Target, UPF0235 protein A2Z48_08370 from Bacteria: MLHVEMGTVTVRVVPRAGRTVVEAGPNGIQVRVRAAPEGGRATEEARRAIASTLGVAPSAVRLVRGATARIKVFAIDGLTADDLRVRLGGT

Starting nanobody, numbered sequentially along the chain: QVQLVESGGGLVQAGGSLRLSCAASGSTFSSKGMGWYRQAPGKQRELVAAITSGGTANYADSVKGRFTLSRDNAKNTVYLQMNSLKPEDTAVYYCNVGGYSGYWGQGTQVTVSS

Structure prediction before any mutation:
Amino acid sequence: MLHVEMGTVTVRVVPRAGRTVVEAGPNGIQVRVRAAPEGGRATEEARRAIASTLGVAPSAVRLVRGATARIKVFAIDGLTADDLRVRLGGT
Amino acid sequence: QVQLVESGGGLVQAGGSLRLSCAASGSTFSSKGMGWYRQAPGKQRELVAAITSGGTANYADSVKGRFTLSRDNAKNTVYLQMNSLKPEDTAVYYCNVGGYSGYWGQGTQVTVSS
């Protein structure tokens, strides 16, 4: 009967970067990806980078808003909003 | 499958220190993030420290400056060094990989007396 809680994280995706990295900063969380923005490739790389950073399966991370925007919202199955705040170091 | 075993809990006076260990079998921590949670009687389980797959450790405000999380990849073990312990730190401490639906250890009791 216990449902798995789900938190969300808002990130800025920076495509065509020299490396893939998830960074917490003063302006929030930024995900640099190598992929170009076209064809959903930057979004998919960002999704996998978030999953890896958090230590969850890729299927636990889903895009819920911002398919065509650099500001994206991802839902993470199995982590609360408070968990995400601690794990990613953001405010 | 992954098995997580916590150890290092016990009874300690306020101001004291303990070091908790979480040893993993079946898989490694080096490719995964992990978290230390605690649950006091009558309270919800809360995340107190976590390390990302990239190696960055972050802490809940209630333990910042007192707790330090470290990793020994050769031993497939993570450690939580707890200093300046307070009665409020009394709880069962759990190691976790993969979030609430992932893998949990059995827990280790930490009791801090005044």

All structures and binding outcomes here are computed predictions, and none has been measured.

## Mutant 1

Does S53H/N58Y give the binder better predicted affinity than the starting design, the first incumbent?

Result: No, poorer predicted affinity. In CDR2, binder S53 hydrogen-bonds to target S52, while binder N58 hydrogen-bonds to the backbone of target R87 and rests on G89. The mutant cannot be placed reliably on the target. Rings may be too bulky for these small polar sites, though neither mutation is tested alone.

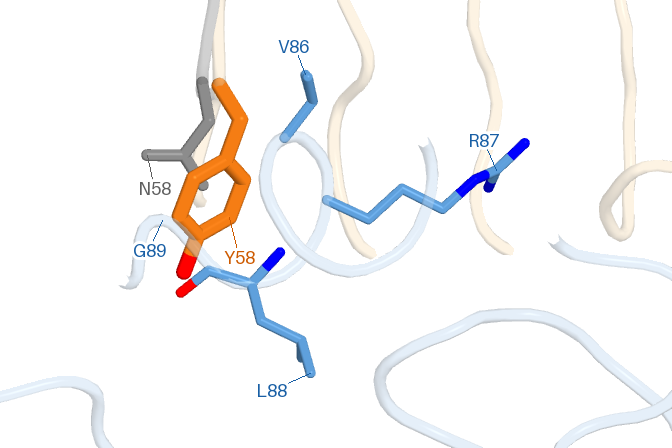
N58Y is overlaid on the incumbent's pose near target V86, R87 and G89, with the old side chain gray, the new one orange and the target blue. Here and below, any dashes link polar atoms that lie close in one sampled model; the description keeps to bonds found in a majority of the models.

## Mutant 2

How does Y100R/S101T change predicted binding?

Result: It boosts predicted binding greatly, and this mutant becomes the incumbent. In CDR3, R100 keeps the tyrosine's backbone hydrogen bond and packing with target G78, and adds packing on T80 and a salt bridge to D83. Binder T101 leans on target G78, where serine had no steady contact, while binder N96 loses its hydrogen bond to target R87. A long, positive side chain reaching an acidic partner plausibly explains the gain, but T101 may share the credit.

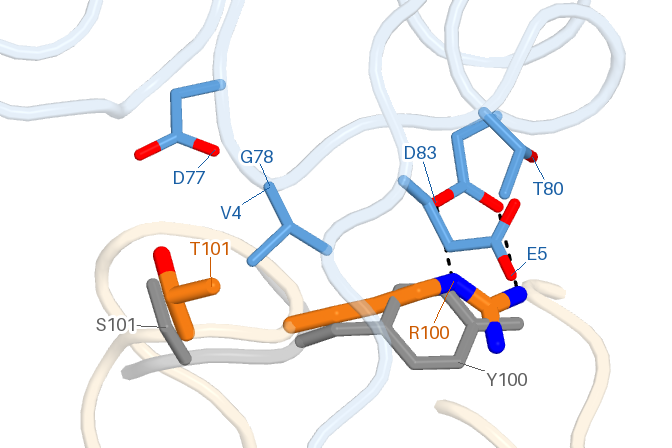
Y100R/S101T is shown with target E5, G78, T80 and D83.

## Mutant 3

Is N58Y/N96Q predicted to help, hurt or be neutral?

Result: It hurts predicted binding badly. In the incumbent, binder N58 bonds to the target's R87 backbone and lies against R87 and G89, while N96 in CDR3 only grazes R87. No dependable complex emerges for the mutant. A second loss involving Y58 casts suspicion on the ring, although the longer Q96 could also interfere.

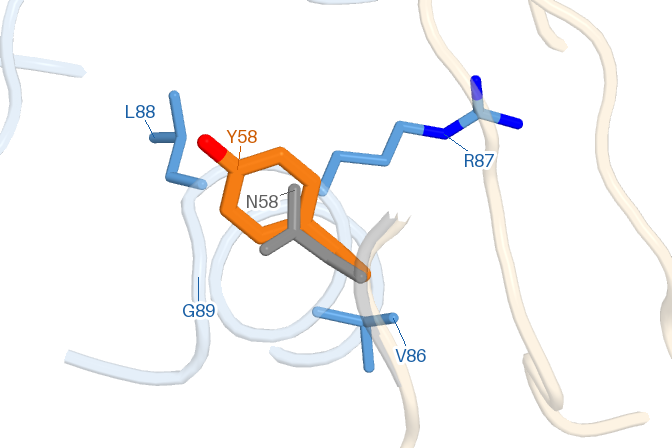
N58Y is overlaid on the incumbent's pose beside target R87 and G89.

## Mutant 4

Suppose G33H/R100D is introduced. What is expected to happen to binding?

Result: It would probably weaken sharply. Binder G33, in CDR1, just brushes target G55, and binder R100 pairs with target D83. The mutant's position is uncertain, but aspartate would put a negative charge near D83 in place of the salt bridge. Histidine may also crowd a spot that held no side chain.

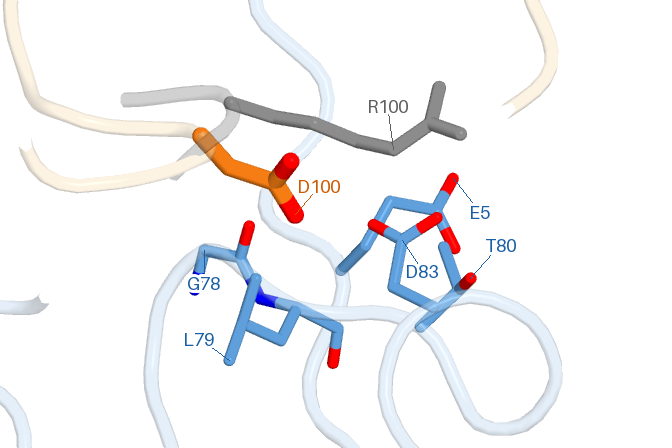
R100D is overlaid on the incumbent's pose near target E5, T80 and D83.

## Mutant 5

Would N58L/Y59A/G99A/R100Y be expected to disrupt binding?

Result: Yes, predicted binding is severely disrupted, with no trustworthy arrangement of the two proteins. Leucine cannot supply binder N58's side-chain hydrogen bond, and tyrosine cannot supply R100's salt bridge. Binder Y59 only skims target V86, and binder G99 lightly meets target G55, V56, G78, L79 and R87. The polar losses are the likelier causes, but no mutation is isolated.

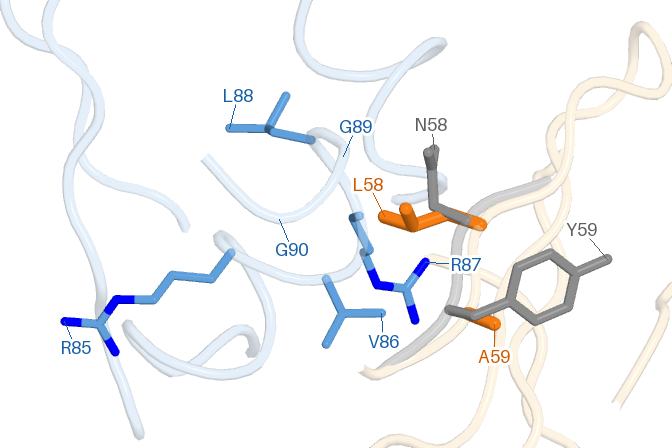
N58L/Y59A is overlaid on the incumbent's pose beside target V86, R87 and G89.

## Mutant 6

Does G33D/A50L/G99Y/T101S improve on the incumbent's predicted affinity?

Result: No, predicted affinity is far poorer, and the binder's placement is unresolved. Three small binder residues grow at once: G33 near target G55, A50 of CDR2 against target R87, and G99 near target G78 and L79. Crowding is a reasonable guess. Serine at binder 101 also lacks the threonine methyl that may help it pack on target G78.

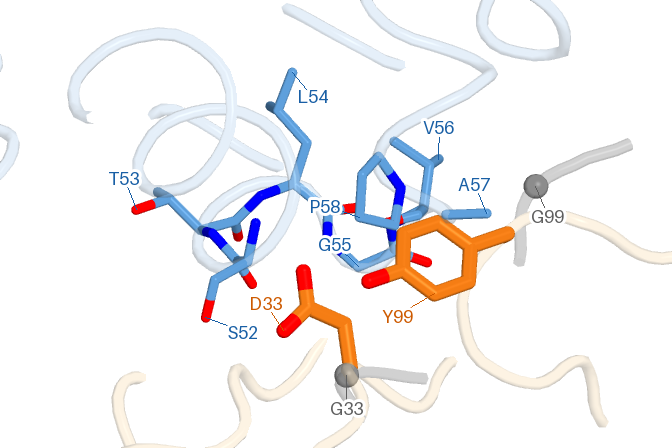
G99Y/G33D is overlaid on the incumbent's pose near target L54, G55 and V56.

## Mutant 7

What does A50P/G98R do to predicted binding?

Result: It erodes predicted binding heavily. Binder A50 sits against target R87, and G98 in CDR3 makes a backbone-to-backbone hydrogen bond with target G55. The mutant has no reliable bound structure. Proline may distort the strand at 50, and arginine may not fit where glycine lets the backbones meet.

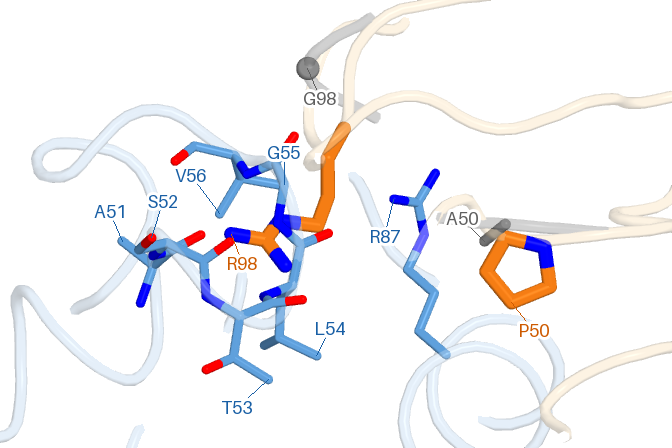
G98R/A50P is overlaid on the incumbent's pose near target L54, G55 and R87.

## Mutant 8

Rate the predicted effect of G33P/T52S/S53N/G99A: helps, hurts or neutral?

Result: Neutral in the prediction, so the incumbent stays. Binder P33 packs against target T53, L54 and G55, and binder A99 against G78 and L79, where the glycines made only glancing contact. Binder N53 keeps the hydrogen bond to target S52 and adds packing, but binder S52 loosens threonine's hold on target T53.

Elsewhere, binder N96 regains its bond to target R87, and R100 gains a salt bridge to target E5. Packing is lost between binder N58 and target G89, and between binder R100 and T101 and target G78. Gains and losses appear to cancel.

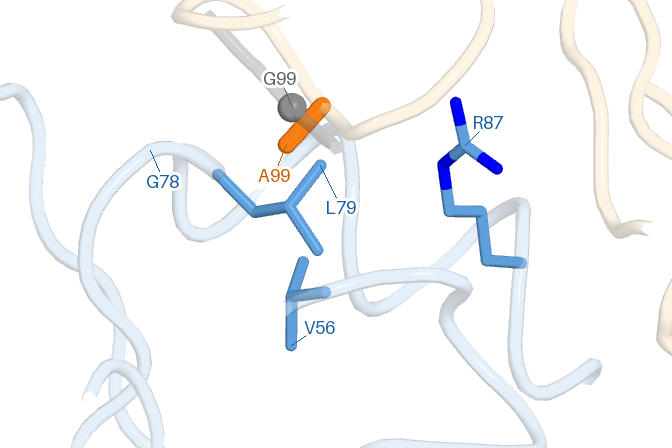
G99A is shown with target V56, G78, L79 and R87.

## Mutant 9

If the binder carries S53H/N58V, what is its binding expected to do?

Result: It would probably weaken a great deal, and no convincing complex is found. Histidine again replaces the binder serine that bonds to target S52. Valine is compact, but its side chain cannot bond to target R87 as N58 does. Lost polarity at 58 may therefore matter as well as size, though H53 could be responsible instead.

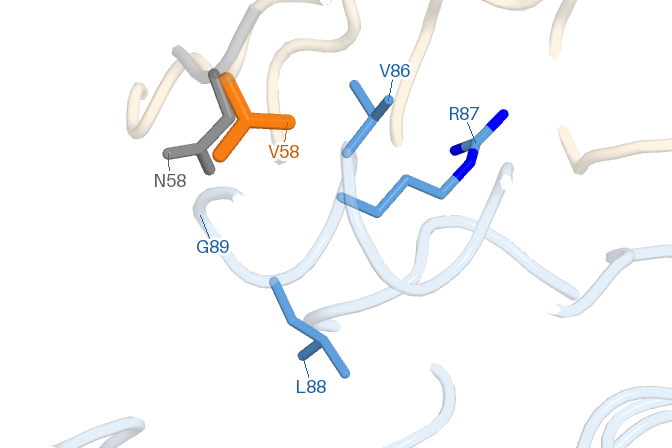
N58V is overlaid on the incumbent's pose beside target R87 and G89.

## Mutant 10

Is G99A/T101I predicted to disrupt binding?

Result: Yes, predicted binding is badly disrupted, leaving the binder without a credible position. Binder G99 and T101 both lie by target G78. Since A99 is tolerated in mutant 8, suspicion falls on the larger isoleucine or on the combination. The contacts do not settle which.

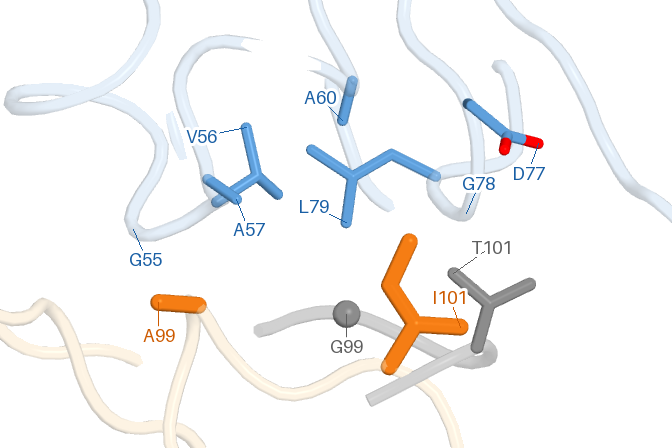
G99A/T101I is overlaid on the incumbent's pose near target V56, G78 and L79.

## Mutant 11

Does N58Y/G98L give better predicted affinity than the incumbent has?

Result: No, much poorer predicted affinity, with the fit to the target left uncertain. Both binder positions hydrogen-bond to the target's backbone, N58 at R87 and G98 at G55. Large side chains could obstruct either close approach.

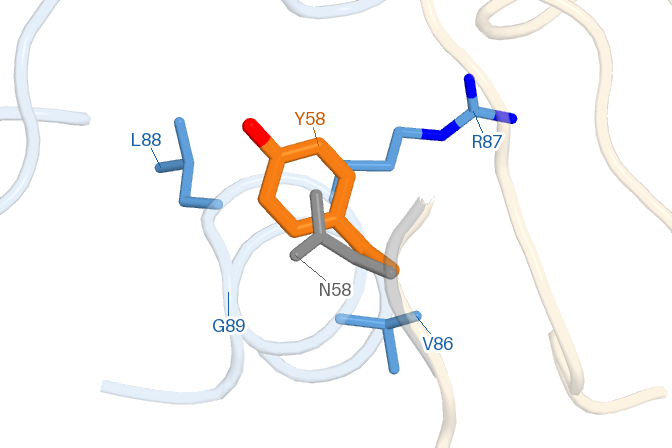
N58Y is overlaid on the incumbent's pose next to target V86, R87, L88 and G89.

## Mutant 12

Explain briefly how G33A/Y59V changes predicted binding.

Result: It boosts predicted binding, and both mutations are carried forward. Binder A33 packs on target L54, where glycine merely brushed G55. Binder V59, like the tyrosine, hardly reaches target V86. Binder S53 now bonds to the backbones of target S52 and T53, and binder N96 bonds to target R87, while T101 leaves target G78. The added methyl may fill a small hydrophobic gap and settle CDR2, though V59 could contribute indirectly.

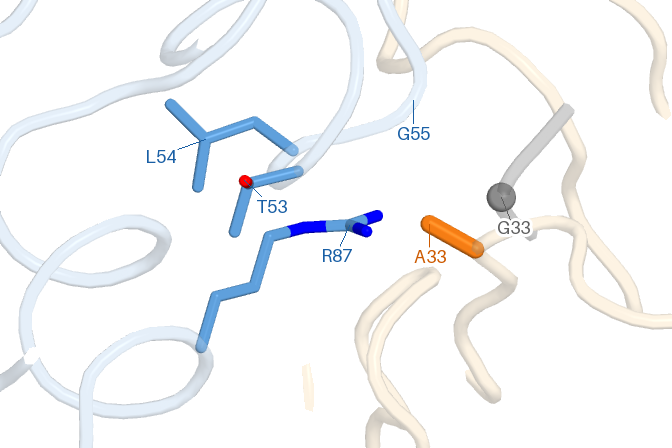
G33A is shown with target T53, L54 and G55.

## Mutant 13

Does the prediction rate M34Y/S53T/G54Q/T101V as helpful, harmful or neutral?

Result: Helpful to predicted binding, making this the new incumbent. Binder T53 keeps serine's bonds to the target backbone and adds hydrogen bonding and packing with target T53. Binder Q54 also packs there, where glycine had no lasting contact. Binder Y34 remains marginal to target R87, and V101 rests on target V4, as the incumbent's threonine does. Binder G98 loses its bond to target G55. A closer fit of CDR2 around the helix end probably outweighs that loss, but the four mutations are only tested together.

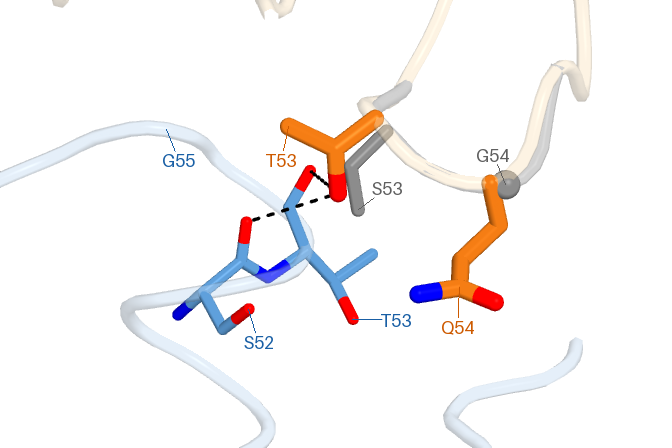
S53T/G54Q is shown with target S52, T53 and G55.

## Mutant 14

Suppose the binder receives G35T/N58I/G98R/R100Y. What is predicted for its binding?

Result: It would probably weaken greatly, and the binder is modelled in a different orientation. R100's salt bridges to target E5 and D83 and its backbone bond to G78 disappear, with Y100 lying on target V21 instead. Binder R98 moves from glycine's spot near target G55 to bond with the backbones of V86 and G90. Binder I58 packs on target V86, where asparagine had become only a light contact, and T35 loses glycine's faint touch on target R87. The new contacts apparently cannot replace the original anchoring.

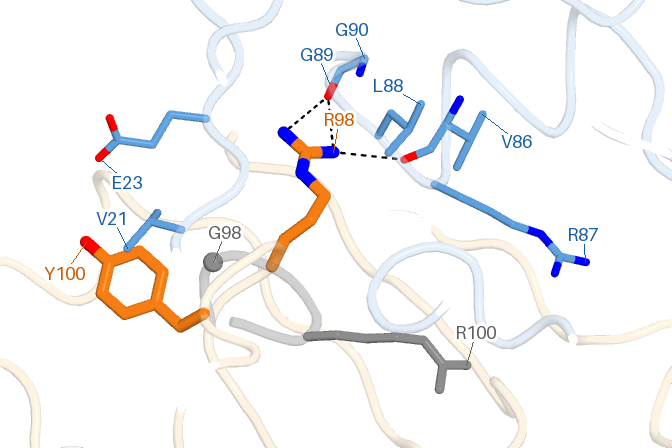
G98R/R100Y is shown near target V21, V86 and G90, with the incumbent overlaid on the mutant's pose.

## Mutant 15

Would Y34E/T53S/Q54K/V59Y disrupt predicted binding?

Result: Yes, predicted binding is severely disrupted, and the modelled complex is unreliable. Binder T53 and Q54, which both pack on target T53, are replaced, and charges appear at binder 34 and 54. Binder Y34 and V59 only graze target R87 and V86. Because S53 and Y59 occur in earlier incumbents, the new charges are the stronger suspects, but the contacts offer no clear explanation.

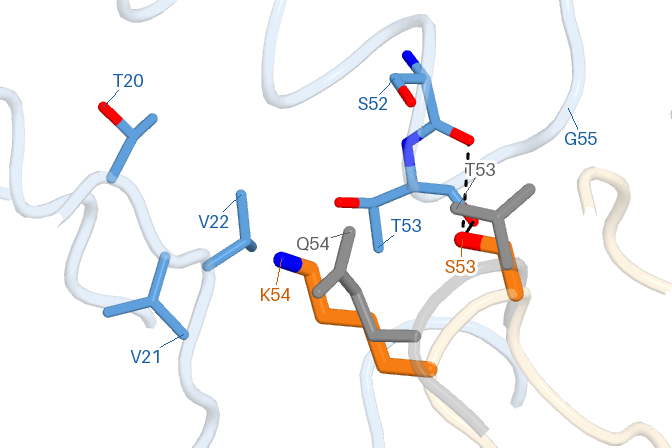
T53S/Q54K is shown with target S52, T53 and G55.

## Mutant 16

Does Y34F/A50L/G98N/R100Y raise predicted affinity above the incumbent's?

Result: No, predicted affinity is far poorer, with no secure placement on the target. Tyrosine at binder 100 gives up the charge that pairs with target E5 and D83. Larger residues also replace binder A50, against target R87, and G98, near target G55 and V56. Any of these seems likelier to matter than removing the hydroxyl from binder Y34, which scarcely meets the target.

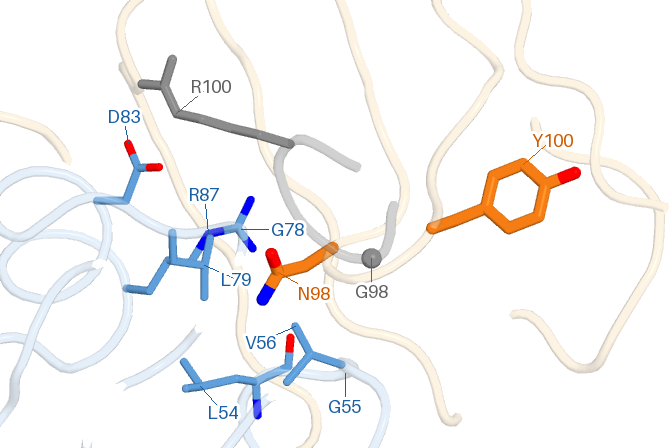
R100Y/G98N is overlaid on the incumbent's pose near target G55, G78 and D83.

## What this target wants

The best design is mutant 13, which carries G33A/M34Y/S53T/G54Q/Y59V/Y100R/S101V and is predicted to bind far better than the start, with a confidently modelled interface.

Final sequence: QVQLVESGGGLVQAGGSLRLSCAASGSTFSSKAYGWYRQAPGKQRELVAAITTQGTANVADSVKGRFTLSRDNAKNTVYLQMNSLKPEDTAVYYCNVGGRVGYWGQGTQVTVSS

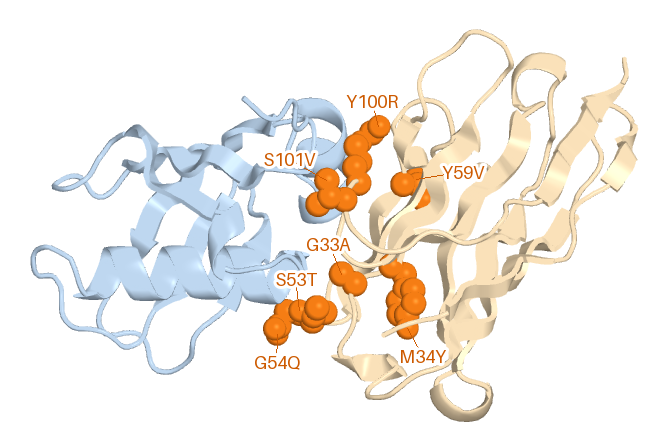
The final complex has the target in pale blue, the binder in pale orange and the side chains that differ from the start as orange spheres.

The predictions favor arginine at binder 100, where it pairs with target E5 and D83, packs on T80 and bonds backbone to backbone with G78. Beside it, valine at binder 101 suits target V4.

On the target helix bearing D83, V86 and R87, they favor keeping the binder's framework contacts: Y37 hydrogen-bonds to D83 and R87, and L47 packs against all three. A small A50 and a polar N96 complete the binder's hold on R87.

Around target S52 and T53, they favor binder T52 for packing, a compact hydrogen-bonding residue such as threonine at 53, and glutamine at 54. Binder 33 appears to suit a small nonpolar side chain such as alanine.

The predictions disfavor losing the positive charge at binder 100, replacing A50, N58 or G98, putting large rings at 33, 53 or 99, and adding charges at 33, 34 or 54. These mutations all come in combination with others, so each individual preference remains an inference.